# A minibinder sheet against a dinitrogenase cofactor biosynthesis domain

The surface this binder covers is mostly one helix, where small alanine and serine side chains lie beside a threonine and a pair of arginines, with a strand running nearby. It belongs to a dinitrogenase iron-molybdenum cofactor biosynthesis domain-containing protein from Paenibacillaceae. The binder, 91 residues long, lays its β-strands across it.

Target sequence: MKVAFATDDGSRVNAHFGQSPMFAVYNVTKNGGELVELRKLPAVLNQDEAGKIDCRLTAVEDCTLIFIMQIGASAAARVTRRRIMPVKVPFGSPIDEQVKRLVEMLQGKPPMWLAKVLRAEEEDTVKGEEADGTIG

Starting binder: MRRLFEIVRRKLRERDPNIQLRFVKQEGDELIEGRVLLPGRRPLSMVLDREGSEVFLLVIDDDGRIYAPEDLRGSEETNAAEAAERVVRAL

A model of the two together, with the target as the first chain:
Amino acid sequence: MKVAFATDDGSRVNAHFGQSPMFAVYNVTKNGGELVELRKLPAVLNQDEAGKIDCRLTAVEDCTLIFIMQIGASAAARVTRRRIMPVKVPFGSPIDEQVKRLVEMLQGKPPMWLAKVLRAEEEDTVKGEEADGTIG
Amino acid sequence: MRRLFEIVRRKLRERDPNIQLRFVKQEGDELIEGRVLLPGRRPLSMVLDREGSEVFLLVIDDDGRIYAPEDLRGSEETNAAEAAERVVRAL
Repeated sequence: MKVAFATDDGSRVNAHFGQSPMFAVYNVTKNGGELVELRKLPAVLNQDEAGKIDCRLTAVEDCTLIFIMQIGASAAARVTRRRIMPVKVPFGSPIDEQVKRLVEMLQGKPPMWLAKVLRAEEEDTVKGEEADGTIG
Repeated sequence: MRRLFEIVRRKLRERDPNIQLRFVKQEGDELIEGRVLLPGRRPLSMVLDREGSEVFLLVIDDDGRIYAPEDLRGSEETNAAEAAERVVRAL
């Protein structure tokens, strides 16, 4: 599964979802996790909170989970509606520790809604290969 | 959305007069957020987010645990009843 981490340094979860300057995206399986990409977001002036949230939603739209130090309930509704689960962790939580925890969860039994989203993520990987090669 | 929020507040008080639904914020006429408080229980946030004719309900606690992702497609009264029920079940 793809997992995004709200970060300003690439190593720790230290950003609000709606204000994060980048997301570190990992591919996480029961065998471990690897960094896929650092997705940097430009500063956007003259946007209201909804516009900032929409920009970040687009940046993580292919992810199953997003790790953040904080997310407002309204932003959480927006990501959850897209079947993306926000996971709140303490400011400065090391990303590598969160990846380790996720690997352990994948080896156990995740909550039912998470298991459904993980299954959909696996299906999206197959569908994404087809869609990623198509110019629309 | 404020009318739907006030109906939910009323229905929550009917279920338990000690439940408070506190207004937190509203974004345009599409999204409204409230804080649910009951003495002795952890606080929750309730979000109602309208898109077209549908309202998305989220109930979430401060640890990020999600209790009620639900698309509501009924009347205002029906949607308020469902939202109140989901809040009570999460408490």

Every structure here is computed, and every verdict on binding comes from those models rather than from measurement. Each candidate is made from and compared with the baseline, the best design so far. Mutations are always in the binder.

## The central strands and the target helix

The first candidate combines D49F and L58G. Binder D49 forms salt bridges with target R78 and R81, while L58 rests against target A76, A77 and T80. The pair is predicted to weaken binding, and the complex has no reliable model. Losing the charge or the leucine's nonpolar bulk could each be responsible.

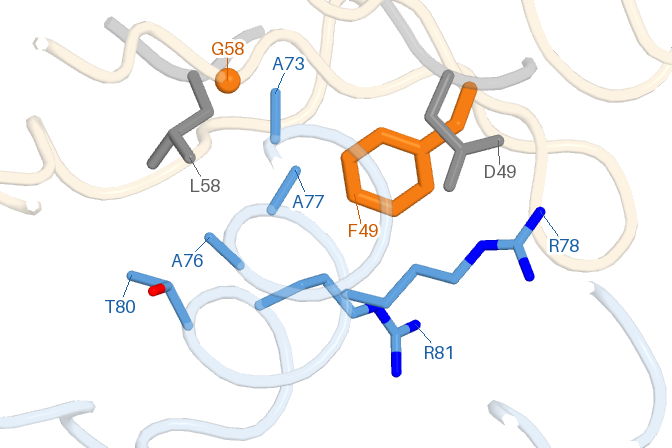
D49F and L58G near target A76, A77, R78, T80 and R81, with old side chains gray, new ones orange and target residues blue. Only one of the repeated predictions is pictured each time, with dashes for its possible hydrogen bonds; the discussion ignores those that don't recur across predictions.

Next, D49E lengthens that same acid, and D63A trims a loop residue that grazes target K88. The modelled interface deteriorates sharply, leaving the binder's placement uncertain. Glutamate keeps the charge, so suspicion leans toward D63A, though neither mutation is isolated here.

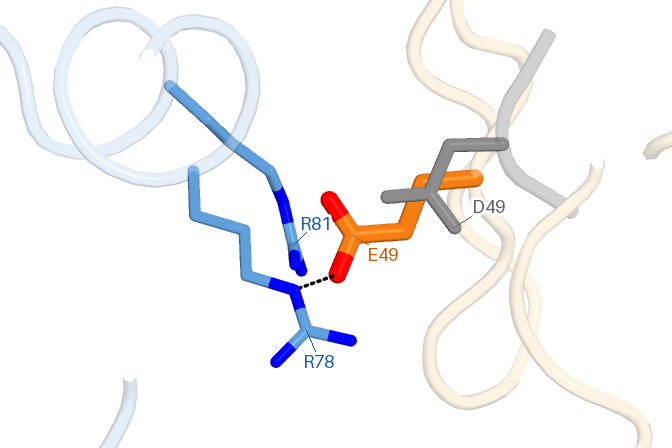
D49E beside target R78 and R81.

E27K, E30N and V47S come together. Binder E27 sits near the like charge of target E49, E30 has no steady partner, and V47 covers target A73, S74 and A77. This candidate is expected to be a weaker binder and finds no dependable pose. Serine may cover the alanines poorly, outweighing any relief of charge repulsion.

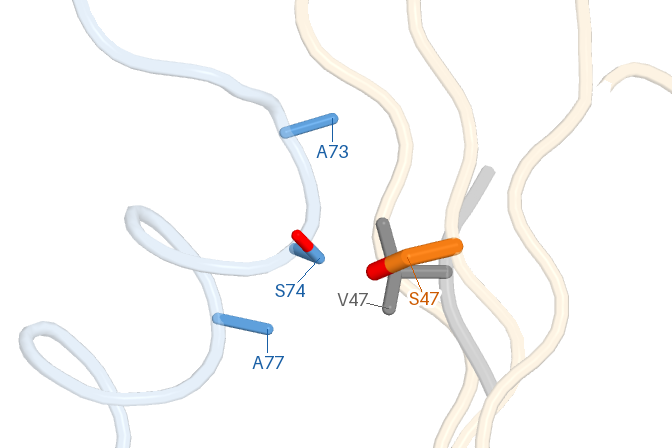
V47S laid onto the earlier design's pose, with target A73, S74 and A77.

F56Y adds a hydroxyl to the ring lying against target A77, T80 and R81. It is predicted to strengthen binding. The tyrosine keeps those contacts and hydrogen bonds to T80 and the backbone of R81, although binder L58 loses touch with T80. Adding polar anchors without giving up the ring probably explains the gain, and Y56 enters the baseline.

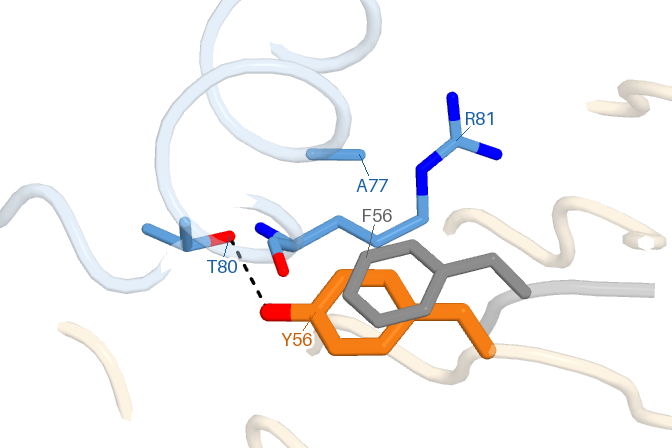
F56Y against target A77, T80 and R81.

Y56H then alters that ring, alongside E33L and D49G. In this baseline, binder E33 touches target A73 and hydrogen bonds to S74, and D49 pairs with target R81. The trio is predicted to impair binding severely, and no trustworthy pose emerges. Several polar contacts are at stake at once, so the blame cannot be divided.

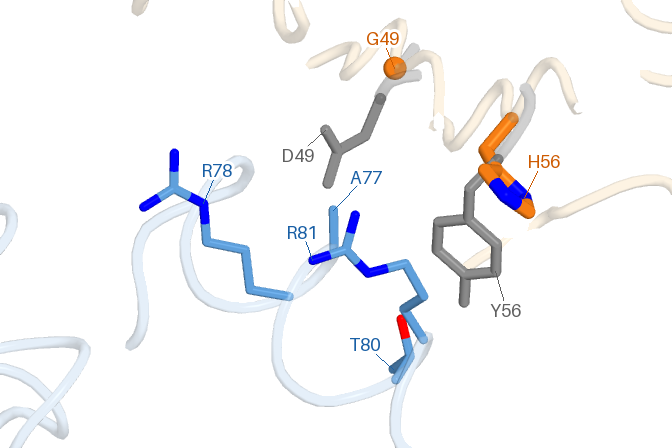
Y56H and D49G laid onto the earlier design's pose, with target A77, R78, T80 and R81.

## Around target A73 and S74

E33Q swaps acid for amide in the residue contacting target A73 and S74. The modelled interface deteriorates. Glutamine only brushes them and loses the hydrogen bond, which suggests that a carboxylate is the better acceptor at this end of the helix.

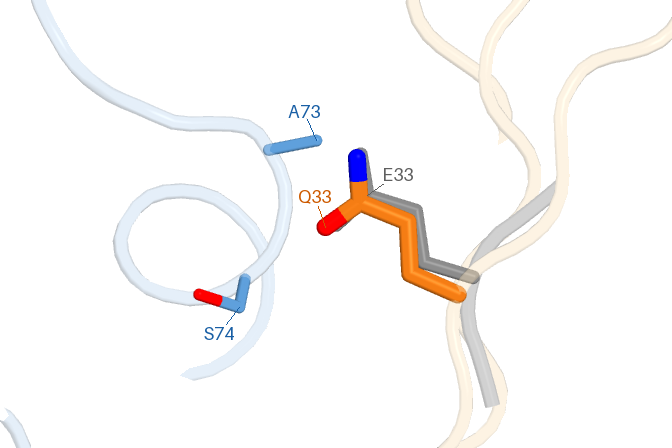
E33Q beside target A73 and S74.

I60P replaces a strand 4 isoleucine that leans on target A73. A much weaker binder is expected, with no settled position on the target. Proline lacks a backbone NH and fits poorly in strands, so the damage may extend to the binder's own sheet.

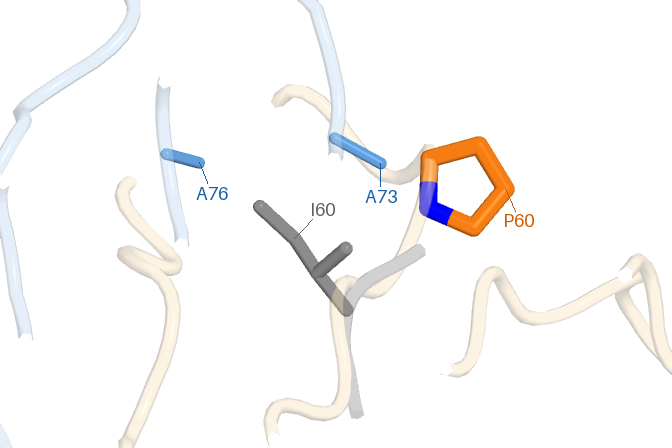
I60P laid onto the earlier design's pose, near target A73 and A76.

L31A shortens a side chain resting on target S74, while D62R changes a loop residue with a backbone hydrogen bond to target K88. Together they are predicted to weaken binding greatly, and the docking becomes unreliable. Lost coverage of S74 is one possible cause, and a positive charge near the lysine is another.

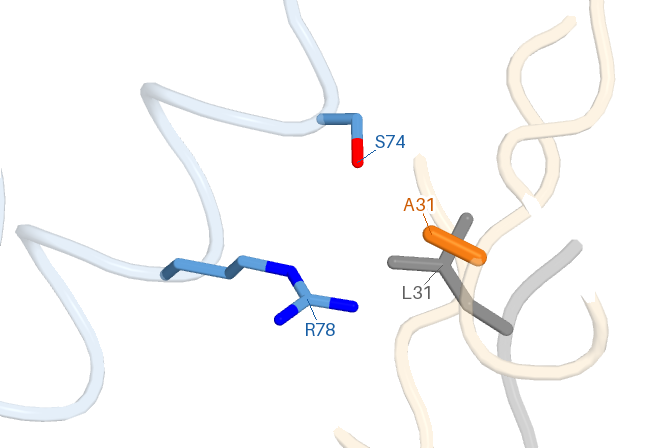
L31A near target S74 and R78.

L31F, on its own, puts a ring in place of that leucine over target S74. The modelled interface deteriorates badly, with no credible pose to inspect. The site may suit leucine's particular size and shape more than hydrophobicity in general.

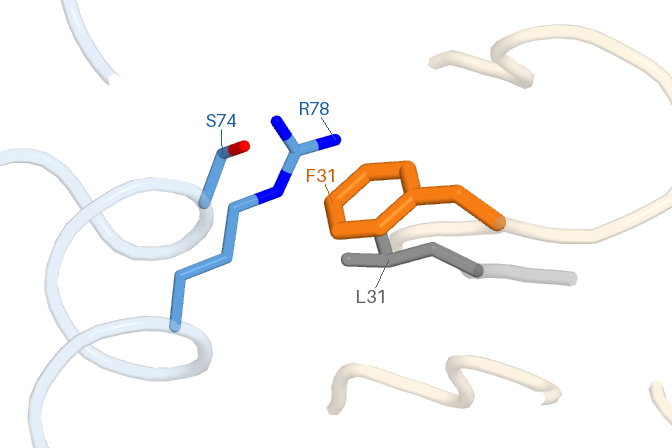
L31F near target S74 and R78.

## The arginine side and the rest of the sheet

E51V removes an acid paired with target R81, and comes with P69D, at a position lacking steady contact in this baseline. The combination is predicted to improve binding. V51 lies against R81, and D69 grazes target K116. Elsewhere, binder K25 gains a hydrogen bond to target S74 as E33 loses one, and L31 reaches target R78. The benefit may come from this small resettling, and neither mutation can claim it alone. Both are carried forward.

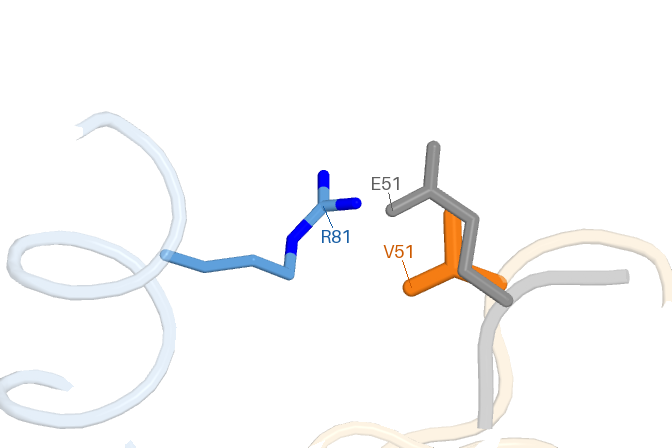
E51V beside target R81.

E54S and L58V follow. Binder E54 has no steady partner, whereas L58 covers target A76 and A77. This candidate is expected to be a far weaker binder. S54 stays clear of the target, and V58 keeps A77 but loses A76. Binder E33 trades its hydrogen bond to the backbone of target S74 for another to that serine, and binder I66 meets target P86. The shortened leucine is the likelier culprit.

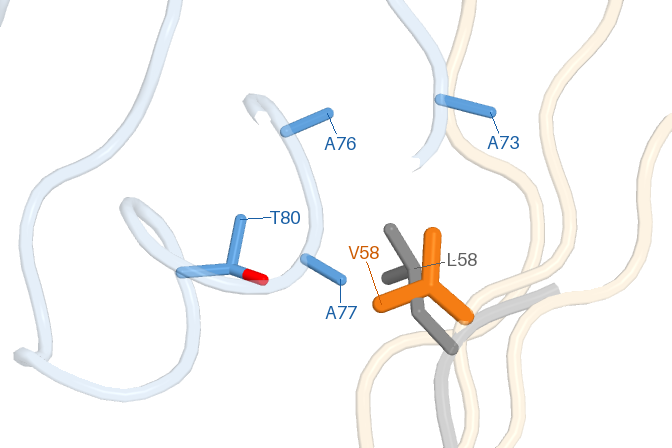
L58V facing target A73, A76, A77 and T80.

Another candidate joins E27K, S45N and Y56T. Binder E27 now hydrogen bonds to target S74 and pairs with R78, S45 skims target A73, and Y56 holds A77, T80 and R81. Predicted binding is much weaker, and the pose is unresolved. Threonine probably cannot match tyrosine's reach, and lysine may repel R78, but these effects are not separated.

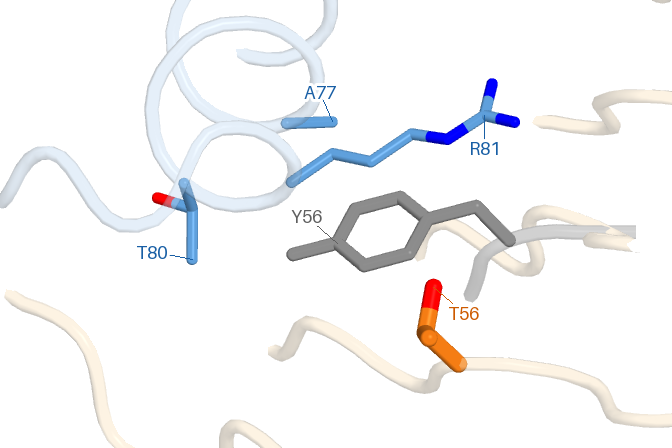
Y56T near target A77, T80 and R81.

N18R changes a binder loop residue with no lasting target contact. Predicted binding is about the same. The arginine finds no partner either, presumably because it is too far away, and the baseline keeps N18.

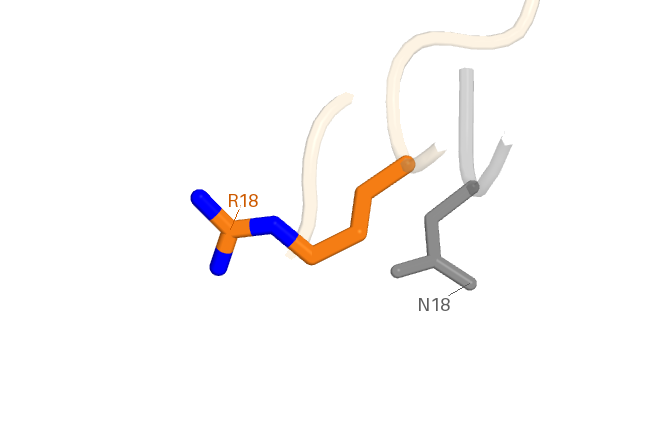
N18R, with no target residue close enough to draw.

L58V now appears alone, shortening the side chain over target A76 and A77. It is predicted to impair binding severely. Valine again misses A76, and the hydrogen bonds from binder E33 to the backbone of target S74 and from the D62 backbone to target K88 disappear. Alanines offer little to lean on, so the binder apparently has to supply the reach, and a shorter residue unsettles contacts farther away.

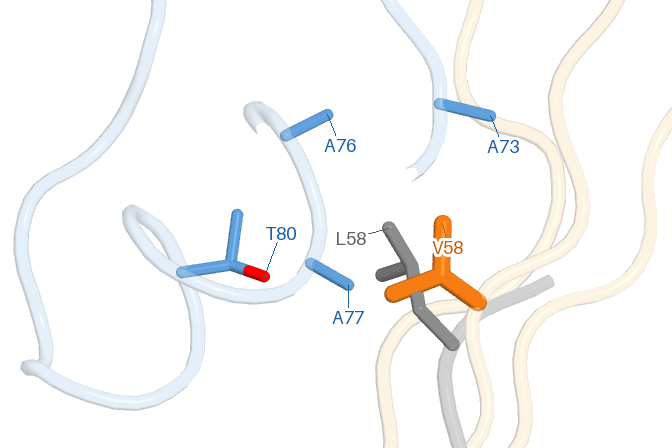
L58V on its own, facing target A73, A76, A77 and T80.

E54S is also tried singly, at its position without a steady partner. The modelled interface is essentially unchanged. Serine makes no lasting contact, which supports L58V as the cause of their joint result. The baseline stays as it is.

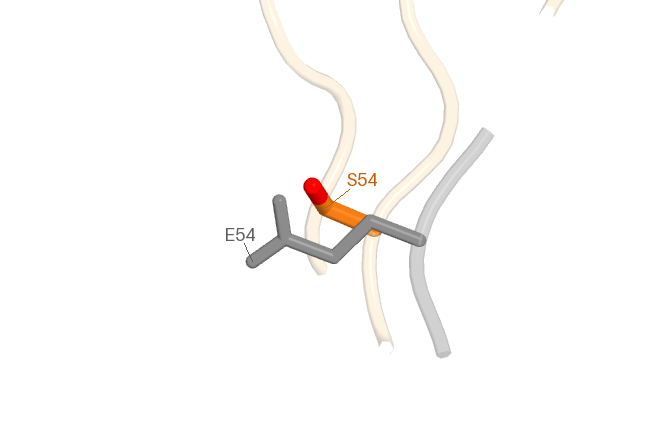
E54S, with no target residue near enough to show.

D49E returns by itself, in a baseline where binder D49 only brushes target R78 and R81. It is predicted to leave binding about level. Yet the glutamate forms salt bridges with both arginines and lies along R81, while binder L58 regains target T80. These contacts do not explain the flat result, though exposed salt bridges often add little. D49 is retained.

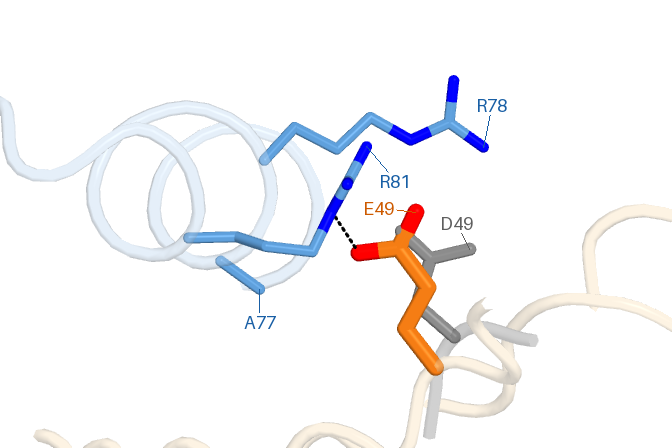
D49E near target A77, R78 and R81.

## The helix face and the loop after strand 4

V47W enlarges the binder residue over target A73, S74 and A77, and I66S shrinks one that just reaches target T80. The modelled interface deteriorates steeply, and no convincing pose remains. Tryptophan may hold the sheet off the helix, although I66S could contribute.

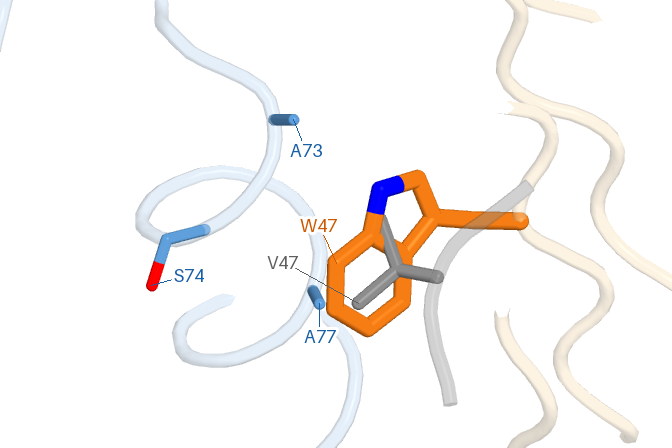
V47W near target A73, S74 and A77.

V51E, E54S and G64V are then combined. Binder V51 rests on target R81, while neither E54 nor G64 has a steady partner. This candidate is expected to be a much stronger binder. The restored E51 both lies along R81 and forms a salt bridge with it, S54 remains uninvolved, and V64 nestles against target I71, P86 and K88. Covering this new, largely nonpolar patch is a plausible source of the gain. E54S alone made little difference, but V51E and G64V cannot be disentangled. All three join the baseline.

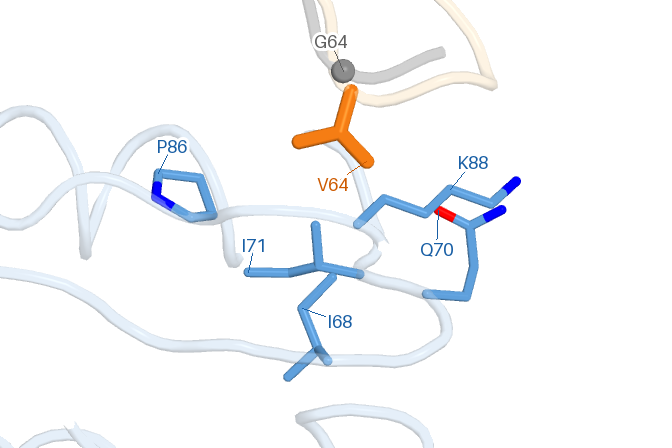
G64V among target I68, Q70, I71, P86 and K88.

L31W, E33Y and V64W bring in large rings. Binder L31 covers target S74 and R78, E33 touches A73 and hydrogen bonds to S74, and V64 sits against I71, P86 and K88. The set is predicted to weaken binding drastically, and the binder cannot be placed with confidence. Crowding is a likely reason, perhaps compounded by losing the carboxylate.

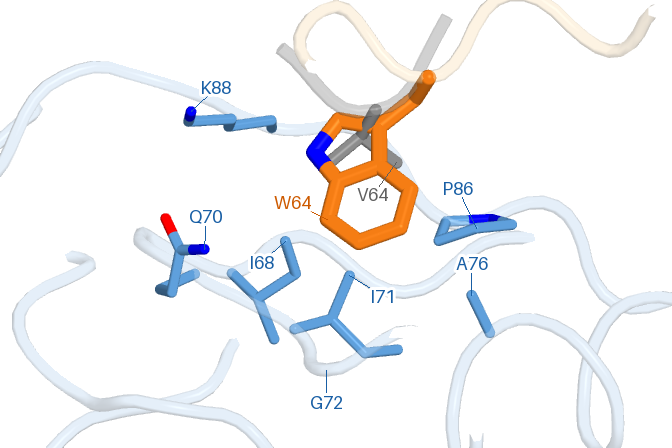
V64W among target I68, Q70, I71, G72, A76, P86 and K88.

## What the target wants from a binder

The best design overall differs from the start by E54S, F56Y, G64V and P69D. Its interface is confidently modelled, and it is expected to be a far stronger binder than the start.

Final binder: MRRLFEIVRRKLRERDPNIQLRFVKQEGDELIEGRVLLPGRRPLSMVLDREGSSVYLLVIDDDVRIYADEDLRGSEETNAAEAAERVVRAL

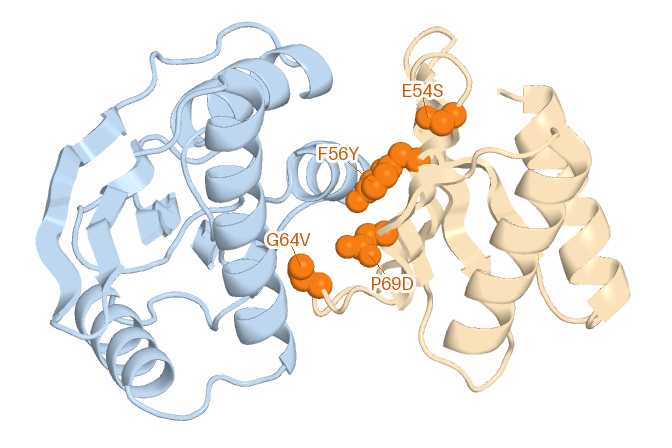
The whole final complex, with the target pale blue, the binder pale orange and side chains that differ from the start as orange spheres.

The predictions favor medium aliphatic side chains over the small residues of the target helix: binder L31, V47, L58 and I60, with leucine's reach at 58 especially well supported. They favor tyrosine at binder 56, whose ring covers target A77, T80 and R81 while its hydroxyl adds hydrogen bonds. Valine at binder 64 appears to suit target I71, P86 and K88, though it is never tested alone.

Around this core, the models favor glutamate at binder 33 for target S74. The best design also meets the target's positive charges with acids: E27 for R78, D49 and E51 for R81, and D63 for K88, while the D62 backbone bonds to target Q70 and K88. Extra salt bridges need not help, as D49E shows, and binder positions 18 and 54 tolerate the changes tried.

The clearest things the predictions advise against are valine at binder 58, proline at 60, phenylalanine at 31 and glutamine at 33. Tryptophan at 31, 47 or 64, lysine at 27, arginine at 62 and smaller residues at 56 also look unfavorable, but that evidence comes only from combined mutations.